An antibody Fv against the Ras-associating domain of Grb7

The surface this antibody covered lay on the Ras-associating domain of human growth factor receptor-bound protein 7 (Grb7). There an exposed strand ran beside a helix, with hydrophobic side chains between them and charged ones around the rim. All structures and binding outcomes here were computed, and none was tested by experiment.

The target sequence was: RPHVVKVYSEDGACRSVEVAAGATARHVCEMLVQRAHALSDETWGLVECHPHLALERGLEDHESVVEVQAAWPVGGDSRFVFRKNFA

The starting antibody was: VH: QVQLVESGGGVVRPGRSLRLSCAASGFITSLYGMNWVRQAPGKGLEWVAYINYDGSSKYYRDSVKGRFTISRDDSKNTLYLQMNSLRTEDTAVYYCARLSTADDIVIFLDGEDVVWGLGTTVTVSS VL: DIVMTQSPLSLSVTPGEPASISCRSSQSLQESNGINYLDWYLQKPGHSPQLLIYLASNRDSGVPDRFSGSGSGTEYTLKISRVEAEDVGVYYCMQGFQARPTFGQGTKLEIK

Predicted structure:
């Protein structure tokens, strides 16, 4: 069954993507990099952010975005952020 | 510069084989399902075959099952269609196409990633 | 397989007048999230198909706003508010609801 995931950029812009159940952080990141025409820096990642808890965690390439989202607190303000990781 | 370029078409007699290739550039091919679509002279678009992003699923129109095989080699950014036991009704322009379907691993809801090739002509006649 | 049925199969339109093409599917193309997996293509003479409308009602980039799509479930419509000479070609609906897409028969648009 298709899942809709919202991904934010650091400037606050949001895009909705539909992901298959097996979609990984790598799949989503590579599609976002390709669509943004970003070149070769290879430091882009997907981060789960939980502002209410003051927590952030970068996803590893193999992680299922659907499973990560399913574990989020109900009614929270959790989100995925697409972020460059140079520092 | 996303691009799909087909090759391998030609004129053959019924019962012979052809192998079509589709060279992809400008995108990560392993993120997408890929299709062959054909168009007989003066006729409409007819879907032929589909292969999903990792090659685990393949589907064919009924009239080509058992004769045609779709495959992919993502290390070479290439999609293939092996066409055996060709019939005169297989005469068409064959397009390679990246179409958005519900089986895609990621689908952008604010724009589709649709790409068509230029086509390669297959003529099956005696 | 999902059968896609277009009507009419041929249109002859005076420039500046509207045109309407319908597409019916043998089963619903709407997912539980409300998304309708129906695309419209135009194939101009001598060219590969080009996307006009995706997901029933969204214009592809660069498509003039005289083109609009509507519908849901099993019934979809493409409208051209004012037909121009450059709109000549064959229009197809396509379902992307299944992994194996299927096309309507096509609607040929000509200028009177």

Antibody residues are marked HC for heavy chain or LC for light chain and numbered sequentially along each, not by an antibody scheme. Unmarked residues belong to the target.

At the start, the long CDR-H3 loop made backbone hydrogen bonds with S16, E18 and A20, laid HC V106 and HC F108 between strand and helix, and met R15 and R35 with aspartates. CDR-H1 rested on the helix, while CDR-L1 reached the target's N-terminus and E18.

The first mutant, HC I105→Q, decreased the predicted affinity. Glutamine kept the backbone bond to A20 and the contact with H27, but traded isoleucine's packing against A23 for a hydrogen bond to that residue's backbone. Among other shifts, HC Y32 lost its hydrogen bond to Q34. The exchange apparently did not pay, and the starting design remained the incumbent, the best so far.

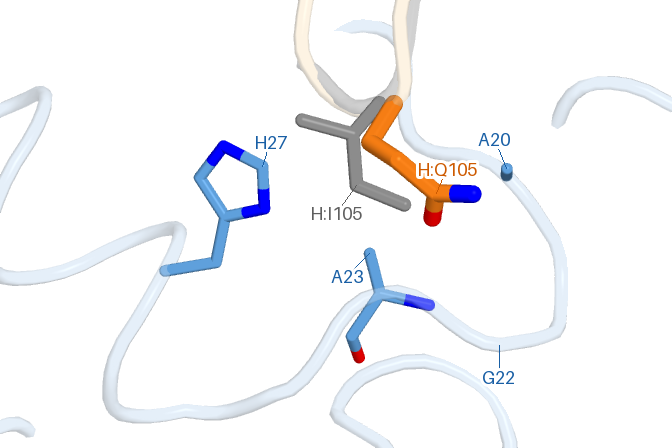
HC I105→Q is shown beside A20, G22, A23 and H27, with the old side chain gray, the new one orange and target residues blue. In every panel, a dashed line is a polar contact in that particular model; the text counts only contacts that most of the models share.

With HC I105→E, modelled binding appeared enhanced. Glutamate bonded to the A23 backbone while still lying against both A23 and H27. HC L31 and HC Y53 gained contacts with H27, but they had done so with glutamine too. The difference may have come from the negative charge, which makes a stronger hydrogen-bond acceptor, or from the better-preserved packing. This mutant became the incumbent.

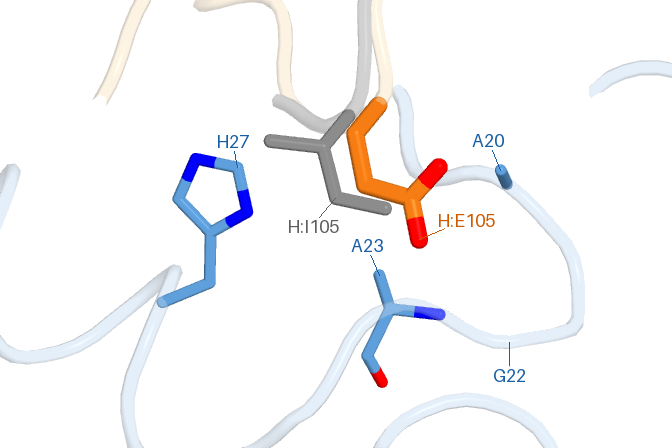
HC I105→E is shown with target residues A20, G22, A23 and H27.

The mutant combining HC I28→K and LC N33→T was expected to bind more strongly than the incumbent. Lysine kept the backbone bond to Q34 and added a salt bridge to E30. Where asparagine had only grazed P2 and V4, threonine settled against P2, H3, V4 and E18 and hydrogen-bonded to E18. Either mutation could have supplied the gain, and both were carried forward.

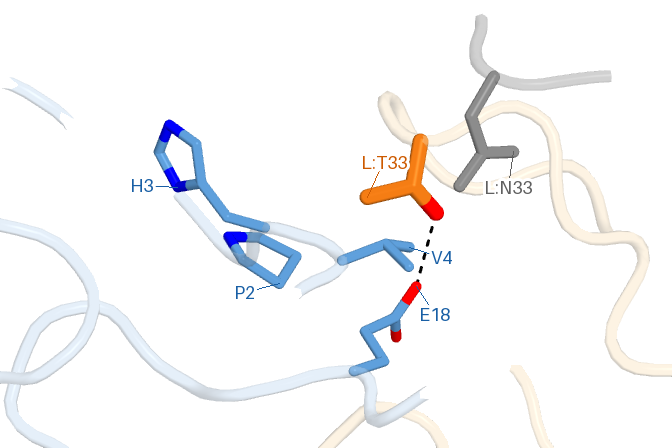
LC N33→T is shown with target residues P2, H3, V4 and E18.

Together, HC F27→Q and HC I107→H left the predicted affinity about the same. Glutamine lay against Q34, which phenylalanine had merely brushed. Histidine, like isoleucine, held E18 backbone to backbone, a bond that needs no particular side chain. Neither mutation was kept.

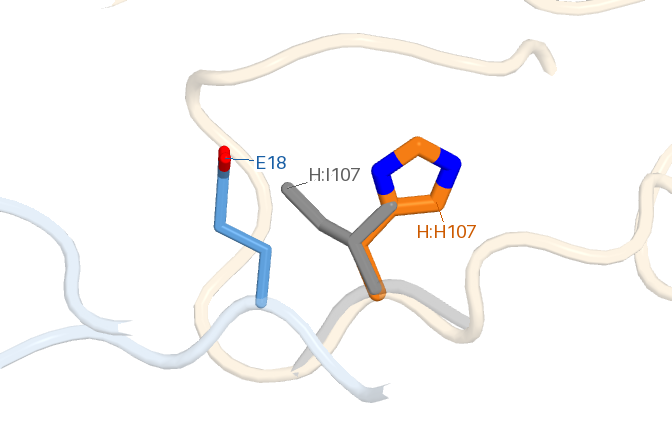
HC I107→H is shown beside target residue E18.

In the presence of HC F108→I, computed binding appeared unaffected. The smaller side chain no longer reached R15 but still touched V17, M31, L32 and R35, which suggested that hydrophobic bulk mattered more here than an aromatic ring. The incumbent stayed.

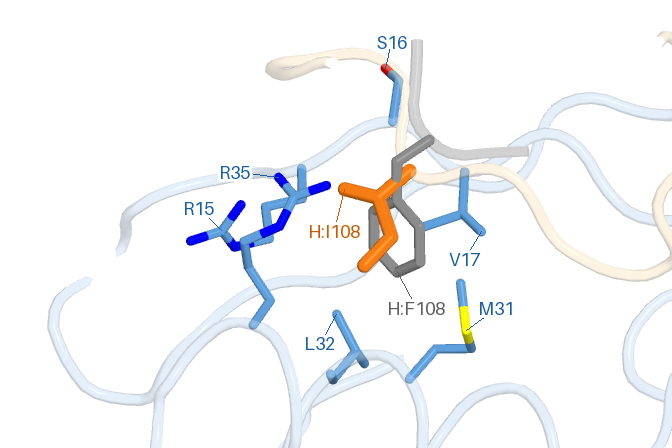
HC F108→I is shown among target residues R15, S16, V17, M31, L32 and R35.

The reversion HC E105→I was predicted to bind more weakly than the incumbent. Isoleucine touched G22, A23 and H27, but its side chain could not hydrogen-bond to the A23 backbone, and HC V106 lost contact with V28. This edge of the site again seemed to prefer glutamate, which was retained.

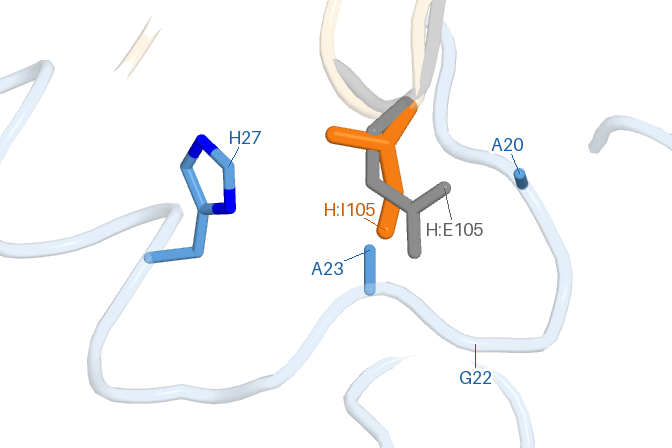
HC E105→I is shown with target residues A20, G22, A23 and H27.

Pairing HC K28→I with HC E105→I greatly decreased the predicted affinity. The salt bridge to E30 and the bond to the A23 backbone both went, and HC L31 and HC Y53 let go of H27. Because the drop exceeded that from HC E105→I alone, the lysine probably made a contribution of its own. The incumbent stood.

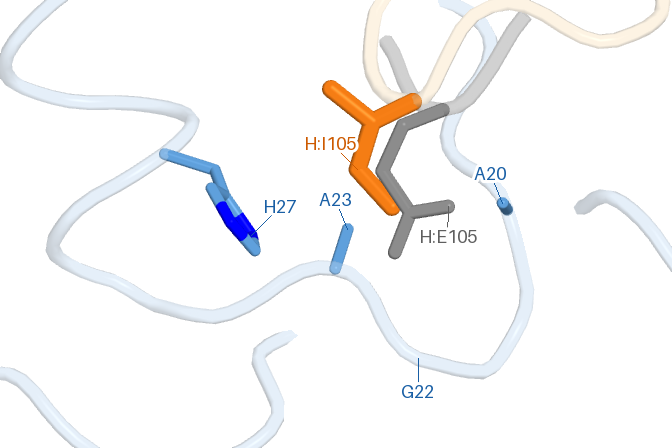
HC E105→I is shown in the double mutant, near A20, G22, A23 and H27.

With HC Y32→S and HC V106→F, modelled binding appeared sharply diminished. Tyrosine had touched M31 and bonded to Q34, whereas serine made no lasting contact. Phenylalanine reached V17 and L32 but gave up valine's contact with H27. Uncovering M31 or crowding the space between strand and helix could each have hurt, and the two effects could not be separated. Both mutations were dropped.

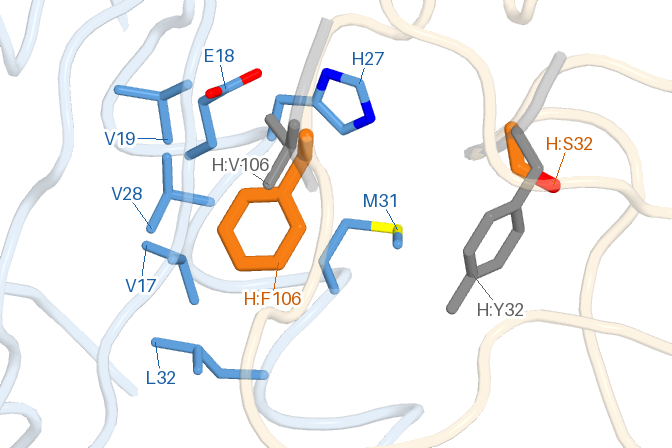
HC V106→F and HC Y32→S are shown with target residues including V17, V19, H27, V28, M31 and L32.

The HC Y32→I mutant was expected to bind more strongly than the incumbent. Isoleucine stayed against M31 and gave up the hydrogen bond to Q34. A compact aliphatic side chain may have suited the methionine better, although no new contact appeared to explain the gain. The mutation joined the incumbent.

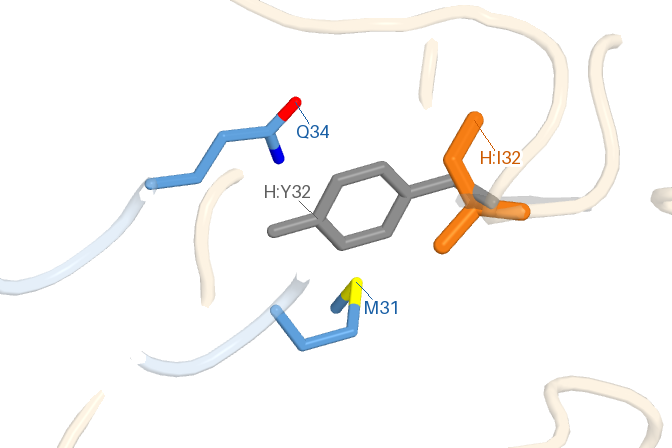
HC Y32→I is shown beside target residues M31 and Q34.

Combining HC F108→I with LC T33→N did not appreciably alter the predicted affinity. Isoleucine again lost R15, and asparagine kept only V4 of threonine's partners. The salt bridge from HC K28 to E30 also disappeared, while HC E105 regained a bond to the A23 backbone that had lapsed in the incumbent. Threonine's extra contacts thus seemed dispensable, at least in this combination. The incumbent was unchanged.

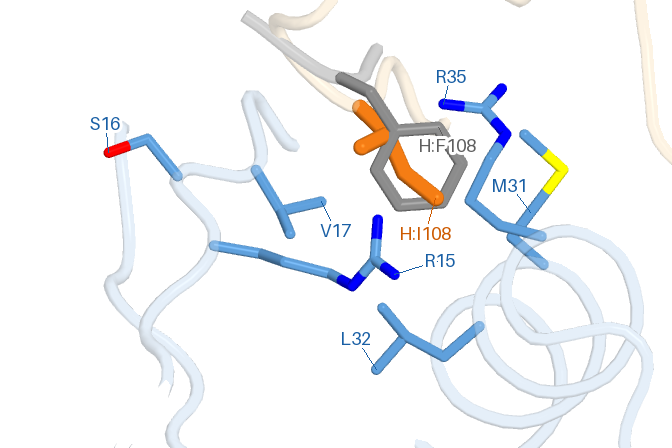
HC F108→I is shown in the double mutant, with R15, S16, V17, M31, L32 and R35.

In the presence of LC T33→Y and LC I35→K, computed binding appeared greatly diminished. Tyrosine touched only V4, and lysine found no stable partner where isoleucine had skimmed E18. LC E31 also came away from P2, and LC Y37 stopped packing against E18. Since asparagine had shed the same threonine contacts without evident cost, the ring's bulk or the lysine was the likelier cause. Neither was adopted.

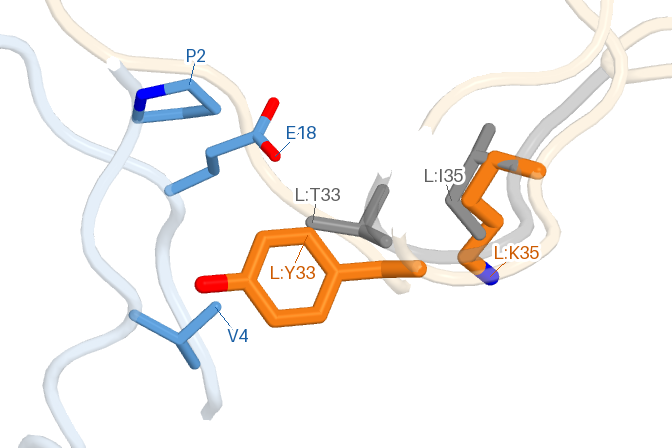
LC T33→Y and LC I35→K are shown near P2, V4 and E18, with the old binder laid onto the new pose.

The LC E31→Y mutant was predicted to bind more weakly than the incumbent. Tyrosine kept the contact with P2 and removed a negative charge from beside E18, which should have eased repulsion. However, LC T33 lost its packing against H3, as did LC Y37 against E18, so the ring may have unsettled the loop. Glutamate stayed.

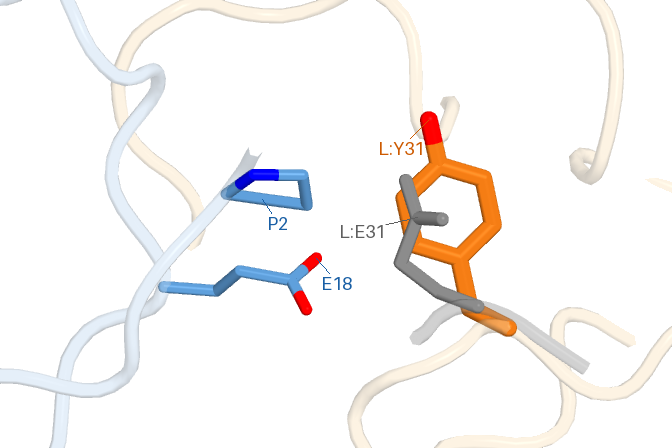
LC E31→Y is shown beside target residues P2 and E18.

The HC I107→Y mutation decreased the predicted affinity. The backbone bond to E18 survived, but HC K28 parted from E30, HC I32 from M31 and HC L109 from V17. Histidine had been tolerated here in a double mutant, so perhaps the larger tyrosine shifted how the antibody sat. It was not kept.

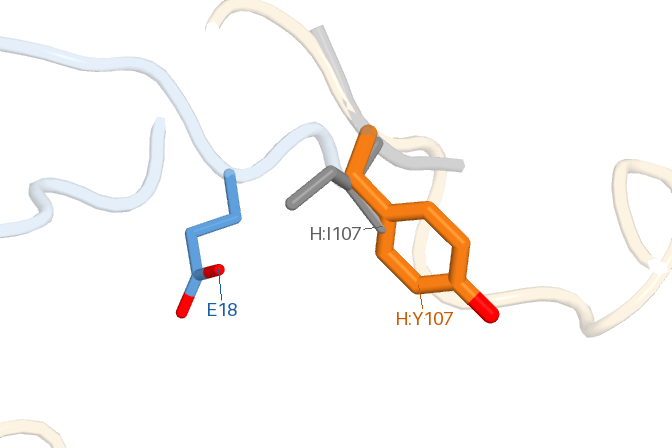
HC I107→Y is shown beside target residue E18.

With HC F108→I alone, now on the incumbent carrying HC I32, modelled binding appeared unaffected. Isoleucine lost R15 and V17 but held M31, L32 and R35, so covering the helix side of this patch apparently sufficed. Phenylalanine remained.

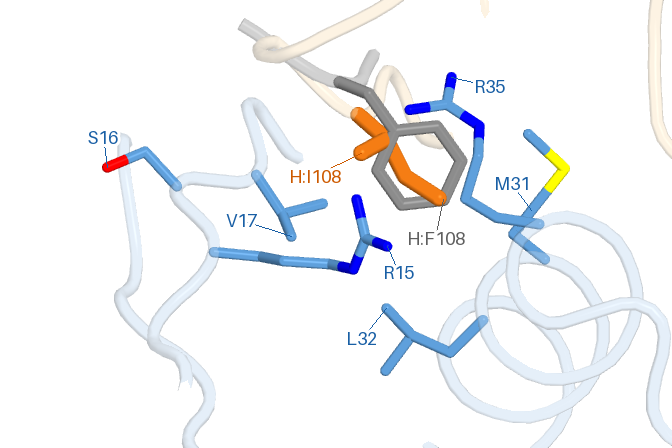
HC F108→I is shown with target residues R15, S16, V17, M31, L32 and R35.

The best design overall carried HC I28→K, HC Y32→I, HC I105→E and LC N33→T. It was predicted to bind far better than the start, with a confidently modelled interface.

Its sequence was: VH: QVQLVESGGGVVRPGRSLRLSCAASGFKTSLIGMNWVRQAPGKGLEWVAYINYDGSSKYYRDSVKGRFTISRDDSKNTLYLQMNSLRTEDTAVYYCARLSTADDEVIFLDGEDVVWGLGTTVTVSS VL: DIVMTQSPLSLSVTPGEPASISCRSSQSLQESTGINYLDWYLQKPGHSPQLLIYLASNRDSGVPDRFSGSGSGTEYTLKISRVEAEDVGVYYCMQGFQARPTFGQGTKLEIK

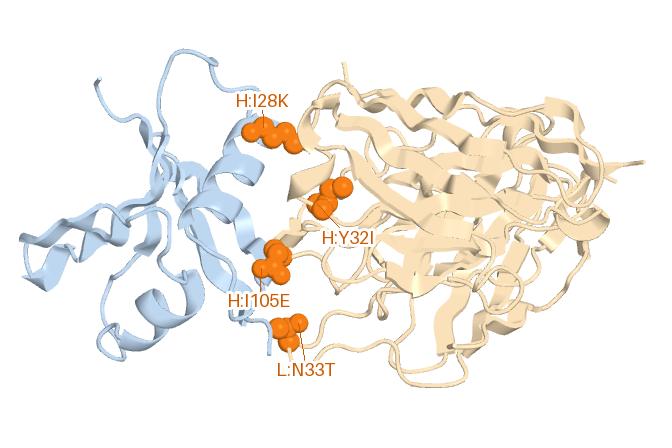
The whole final complex is shown with the target pale blue, the binder pale orange and side chains that differ from the start as orange spheres.

What did this target want from a binder? The predictions favored a CDR-H3 that paired with the strand through the backbones of HC residues 105, 107 and 109, covered the hydrophobic patch with HC V106, HC F108 and HC L109, and met the arginines with HC D110 and HC D113. Isoleucine served as well as phenylalanine at HC 108, while HC 105 did better with glutamate than with glutamine or isoleucine. Along the helix, the predictions preferred lysine at HC 28, near E30, and isoleucine at HC 32, against M31. A small polar residue suited LC 33.

They disfavored tyrosine at HC 107 or LC 31. The steepest predicted losses came from pairs: isoleucine at both HC 28 and HC 105, serine at HC 32 with phenylalanine at HC 106, and tyrosine at LC 33 with lysine at LC 35. On the whole, they favored hydrophobic cover at the center and well-placed charges at the rim, without added aromatic bulk.